A minibinder for endoribonuclease YbeY, mutation by mutation

The starting design is a helical minibinder of 64 residues, set against endoribonuclease YbeY from an Actinomycetes bacterium. The structures and binding effects described here come from computer prediction, and none has been measured.

Target sequence: MTIEVINTSGQLVPATEINSLLTFALLELQLNPECEINVSFVDDDYMTELHIKWMDEPGSTDVLSFPMDMPDTPGEAVTLGDIVISPVVAAEQAKQQGHPIEHEIYILATHGLLHILGYDHADKAEEKVMFDLQEKIVRDWQKGL

Starting binder: LKRVYELRQNRYMLREMAKTEEGKKFARELIAEAEELLAKEEDPISRRFIRGAIKFLKKIIAKN

The binder's Tyr5, Ser46, Phe49 and Ile50 gather around Trp54, on a target helix. Its first two helices lie along the target's strand and loop from Ser65 to Asp72, and its fourth forms salt bridges with the target's Asp69, Asp72, Glu76 and Asp82. Each candidate is compared with the parent sequence, the best design up to that point.

Arg8, in the binder's first helix, packs against the target's Pro67 and hydrogen-bonds to the backbone of Ser65. What does R8S do? Computed binding goes up, and this candidate becomes the parent sequence. Serine only grazes Pro67, but the binder's Tyr5 and Gln9 now bond to the Ser65 backbone, and Gln9 meets Pro67. Removing arginine may let these neighbors settle against the strand.

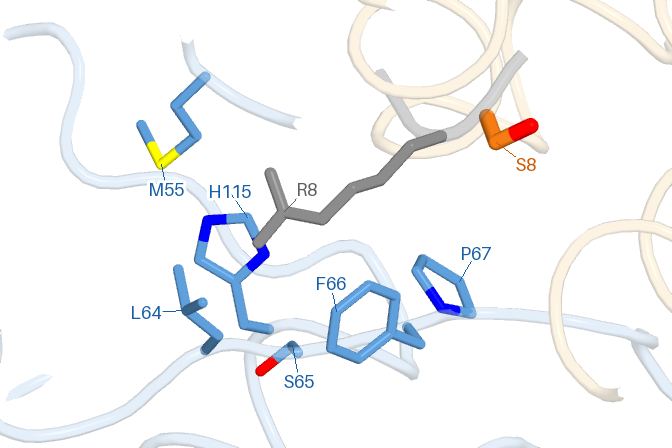
R8S near the target's Ser65, Phe66 and Pro67, with the old side chain gray, the new one orange and target residues blue. Each close-up shows one of several predicted models, with close polar atoms joined by dashes; only those that persist from model to model count as bonds in the text.

In the same helix, Tyr5 lies against the target's Trp54, Met55 and Phe66, besides bonding to Ser65. How does Y5I fare? Computed binding goes down, so tyrosine stays. Isoleucine reaches only Trp54, and the binder's Gln9 and Phe49 lose Pro67, although its Tyr12 gains contacts. A branched side chain probably cannot span this patch as a ring does.

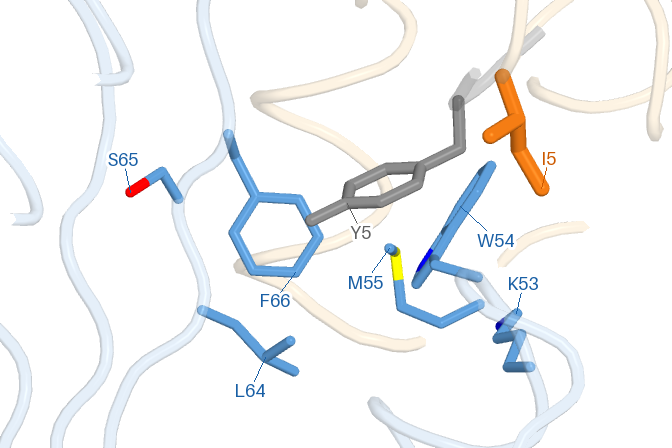
Y5I beside the target's Trp54, Met55 and Phe66.

Arg48, in the binder's fourth helix, forms a salt bridge with the target's Asp82. What happens with R48L? The candidate is dropped after a steep fall in computed binding. Leucine merely brushes the target's Met68 and Asp82, and the likely cost is leaving that acid without a positive partner.

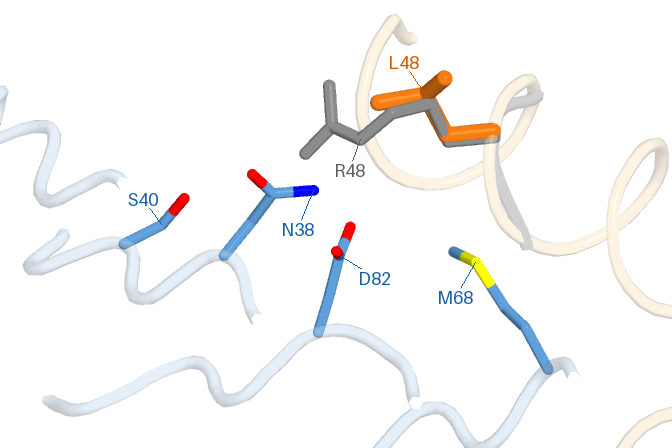
R48L with the target's Met68 and Asp82.

From the binder's second helix, Arg11 touches the target's Pro67, Met70 and Ile116 and bonds to the backbones of Asp69 and Ile116. Does R11K change anything? Computed binding holds about level, and arginine is retained. Lysine gives up Ile116 but packs along the target from Pro67 to Met70, bonding to the Met68 backbone. One set of contacts seems to compensate for the other.

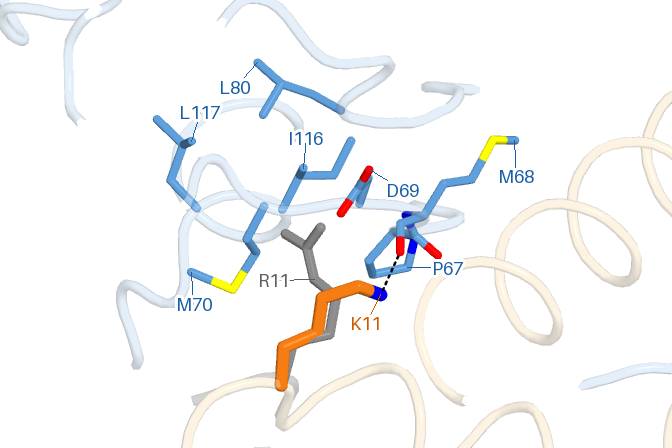
R11K among the target's Pro67, Met68, Asp69, Met70 and Ile116.

The binder's Ser8 makes only glancing contact with the target's Pro67. What comes of S8V? There is no real change in computed binding, so the parent sequence stands. Valine also just skims Pro67, and is presumably too short to add useful packing.

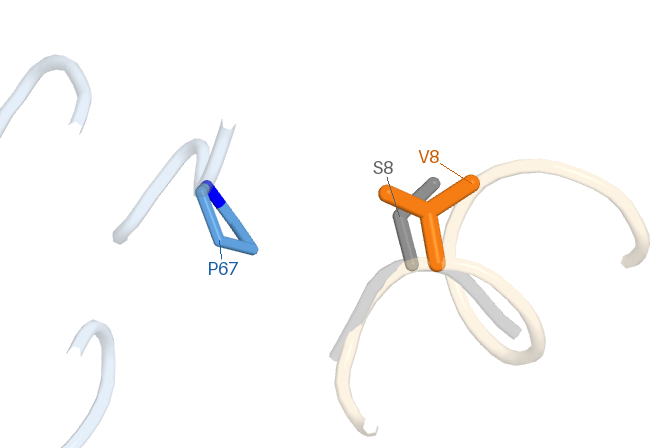
S8V next to the target's Pro67.

Lys2, in the binder's opening loop, lightly touches the target's Trp54, Met55 and Asp56. Where does K2V lead? Computed binding rises, making this the new parent sequence. Valine packs on Trp54, while the binder's Leu1 leaves the target's Lys53. A compact nonpolar group likely suits the tryptophan ring better than a flexible, charged one.

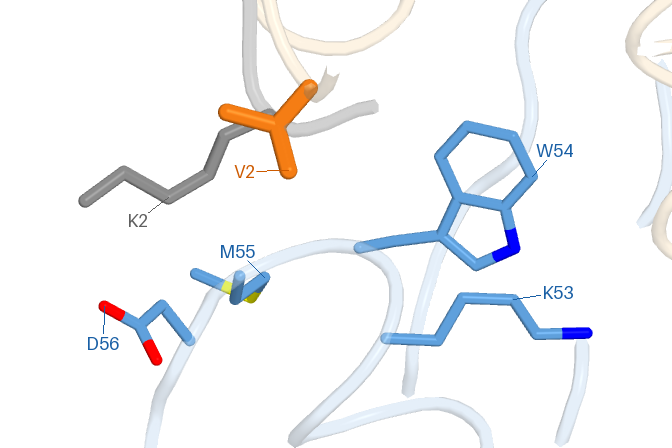
K2V near the target's Trp54, Met55 and Asp56.

Tyr5 of the binder now contacts the target's Trp54 and Phe66 and still bonds to the Ser65 backbone. What is the effect of Y5V? Computed binding goes down sharply, and the mutation is discarded. Valine keeps only Trp54, and the binder's Arg11, Arg15 and Phe56 each lose a contact farther away. As with isoleucine, failing to reach the strand may unsettle the wider interface.

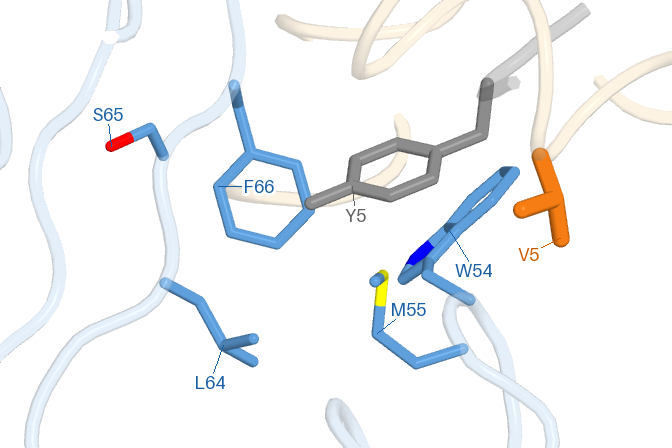
Y5V facing the target's Trp54, Ser65 and Phe66.

At the binder's tip, Leu1 scarcely meets the target's Trp54. How does L1V compare? Leucine stays, because computed binding declines. Valine actually packs on both Lys53 and Trp54 of the target, so the contacts offer no clear explanation.

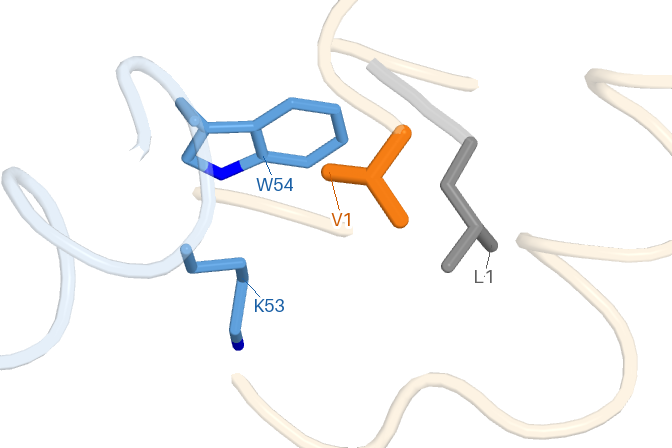
L1V by the target's Lys53 and Trp54.

Ser46, in the binder's fourth helix, sits against the target's Trp54 and hydrogen-bonds to it. What follows from S46M? Computed binding drops a long way, leaving the parent sequence unchanged. Methionine packs on the target's Leu50 and Trp54, but the hydrogen bond is gone, and the binder's Ile45 loses the target's Phe66 and Val84. The larger side chain probably displaces its neighbor from a snug fit.

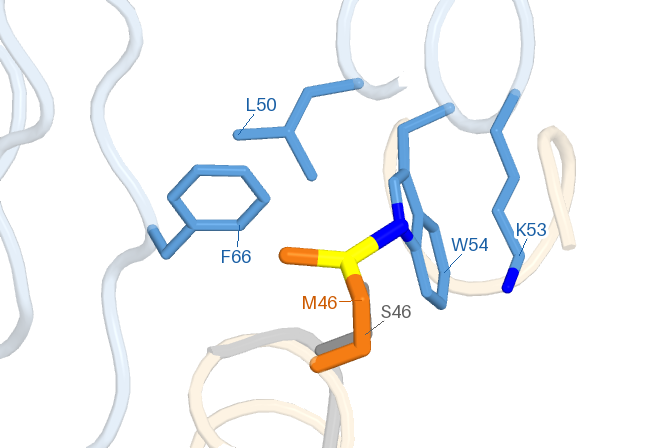
S46M with the target's Leu50, Trp54 and Phe66.

The binder's Ser8 is still only just in touch with the target's Pro67. What about S8M? Computed binding goes up, and the mutation is carried forward. Methionine packs against both Pro67 and Met68 of the target. Its long, uncharged side chain appears to cover a nonpolar surface that serine and valine hardly reach.

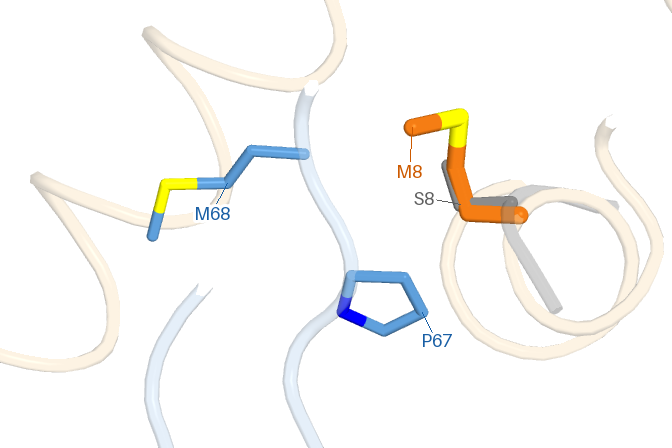
S8M alongside the target's Pro67 and Met68.

In this parent sequence, Leu1 rests on the target's Met55. What does L1F bring? A large drop in computed binding rules the candidate out. Phenylalanine lies on the target's Lys53 and Trp54, and the binder's Val2 shifts from Trp54 to Met55. Losing that valine contact may contribute, though it would not explain the earlier L1V result.

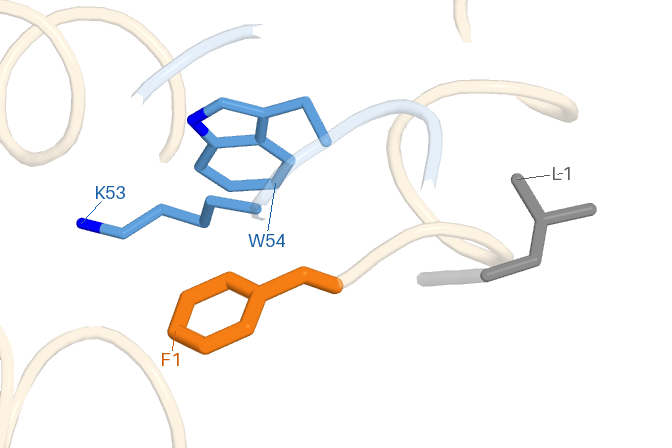
L1F near the target's Lys53 and Trp54, with the old binder laid onto the new pose.

Phe49, in the binder's fourth helix, packs against the target's Trp54, Phe66 and Pro67. How is F49W received? Computed binding stays much the same, and phenylalanine remains. Tryptophan keeps Trp54 and Phe66, adds the target's Met68, and trades packing on Pro67 for a bond to its backbone. The site seems to accommodate either ring.

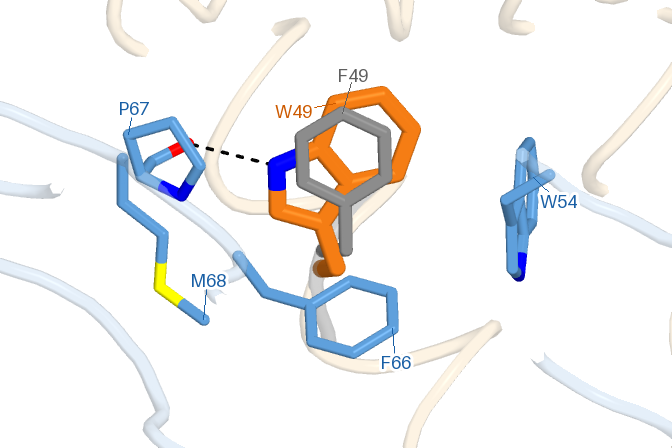
F49W among the target's Trp54, Phe66, Pro67 and Met68.

The binder's Arg48 continues to pair with the target's Asp82. What does R48K do to the design? Computed binding is essentially unchanged, so arginine is kept. Lysine preserves the salt bridge and also packs on the target's Met68 and Asp82. Set beside R48L, this suggests that the positive charge is what counts.

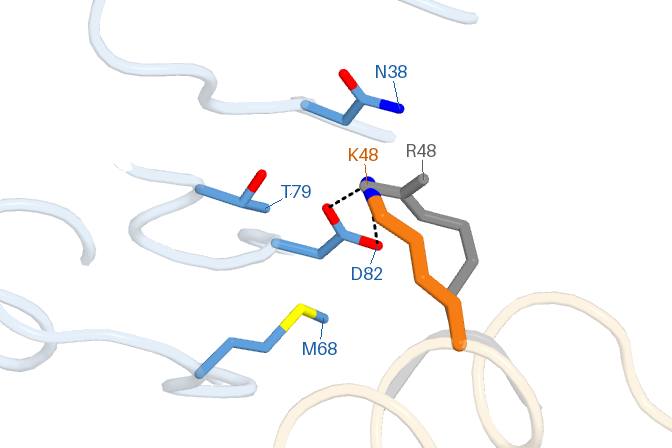
R48K opposite the target's Met68 and Asp82.

The ring of the binder's Tyr5 covers the target's Trp54, Met55 and Phe66, and the residue bonds to the Ser65 backbone. How does Y5F turn out? Computed binding neither rises nor falls appreciably, and tyrosine stays. Phenylalanine loses the hydrogen bond but retains the packing. Given the isoleucine and valine results, the ring appears to matter more than the hydroxyl.

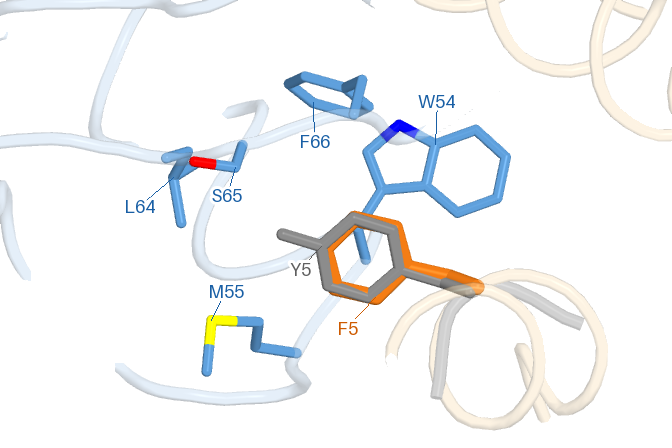
Y5F against the target's Trp54, Met55, Ser65 and Phe66.

Arg15, in the binder's second helix, packs on the target's Met70, bonds to the Pro71 backbone and forms a salt bridge with Asp72. What happens with R15I? Computed binding hardly moves, and the parent sequence is retained. Isoleucine makes no lasting target contact, while the binder's Arg11 gains a bond to the target's Met68 backbone. Arginine's contacts may be worth little, perhaps because water competes for them.

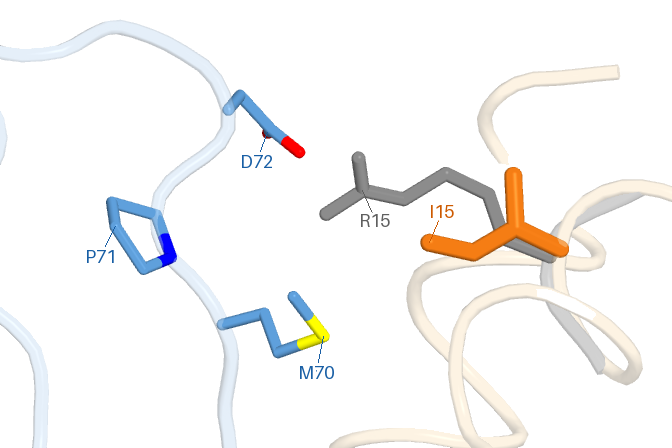
R15I near the target's Met70, Pro71 and Asp72.

Near the binder's C-terminus, Lys63 lies against the target's Asp72 in another salt bridge. What is the result of K63Y? Computed binding comes out about even, so lysine remains. Tyrosine only brushes Asp72. The binder's Arg15 and Lys59 also pair with that acid in the parent sequence, which may make this bridge redundant.

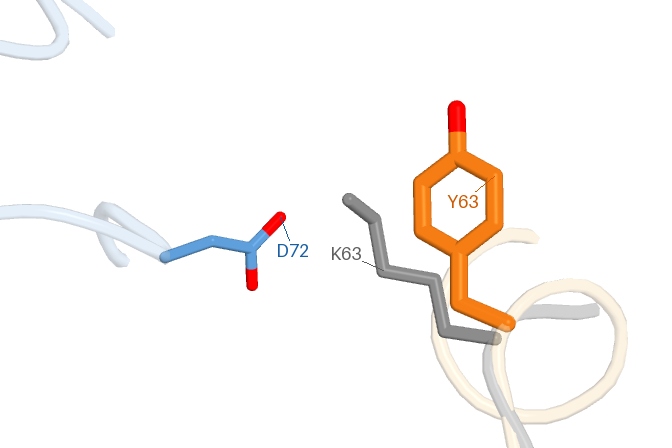
K63Y beside the target's Asp72.

Back in the binder's second helix, Arg15 still touches the target's Met70, Pro71 and Asp72. And R15K? Computed binding holds steady, and the mutation is not adopted. Lysine keeps just the Asp72 salt bridge. With isoleucine scoring much the same, this position seems to contribute little.

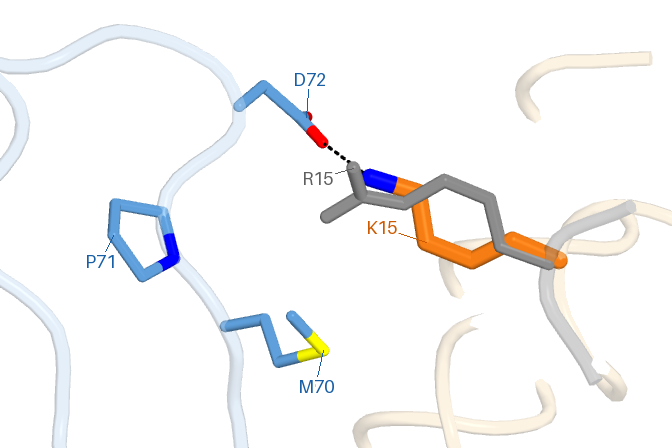
R15K with the target's Met70, Pro71 and Asp72.

The binder's Met8 packs on the target's Pro67 and Met68. What does M8R, a return to the starting residue, produce? Computed binding goes down steeply, and methionine is kept. Arginine packs on both residues and bonds to their backbones, yet the binder's Val2 loses the target's Trp54 and its Phe49 loses Pro67. As the R8S result also suggests, a bulky charged group here may disturb its neighbors more than its own bonds repay.

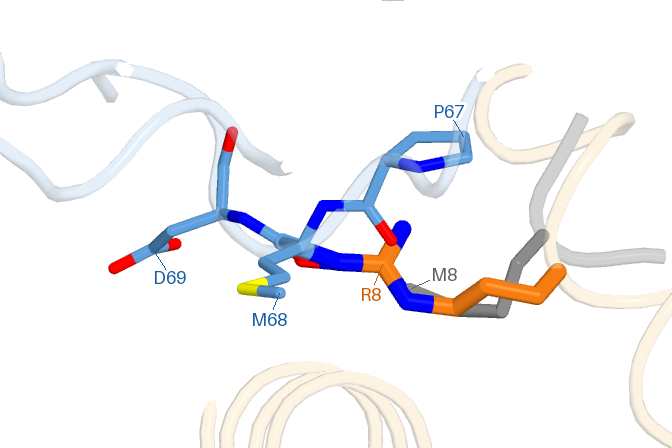
M8R by the target's Pro67, Met68 and Asp69.

The best design overall carries K2V/R8M, with position 8 having passed through serine. Its computed binding is far above that of the starting design, and its interface is predicted with confidence.

Final binder: LVRVYELMQNRYMLREMAKTEEGKKFARELIAEAEELLAKEEDPISRRFIRGAIKFLKKIIAKN

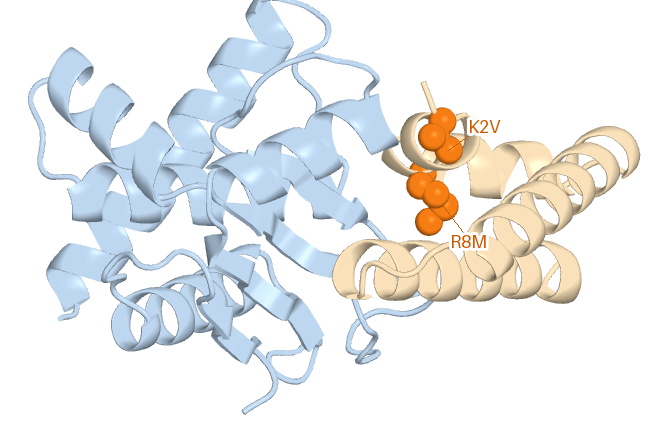
The whole final complex, with the target pale blue, the binder pale orange and the side chains that differ from the start as orange spheres.

The predictions favor a binder that covers the target's Trp54 and the nonpolar stretch from Phe66 to Met68. That calls for an aromatic ring at binder position 5, valine at 2, and methionine at 8. Position 49 accepts phenylalanine or tryptophan, though no nonaromatic residue is tested there. Small, hydrogen-bonding serine is preferred at 46, and leucine at 1, for less clear reasons.

Among the charges, the predictions favor arginine or lysine at binder position 48, facing the target's Asp82. Either also serves at 11, while the salt bridges from 15 and 63 to the target's Asp72 each appear dispensable when removed singly. The choices to avoid, by computed binding, are valine or phenylalanine at 1, isoleucine or valine at 5, arginine at 8, methionine's bulk at 46, and loss of the positive charge at 48.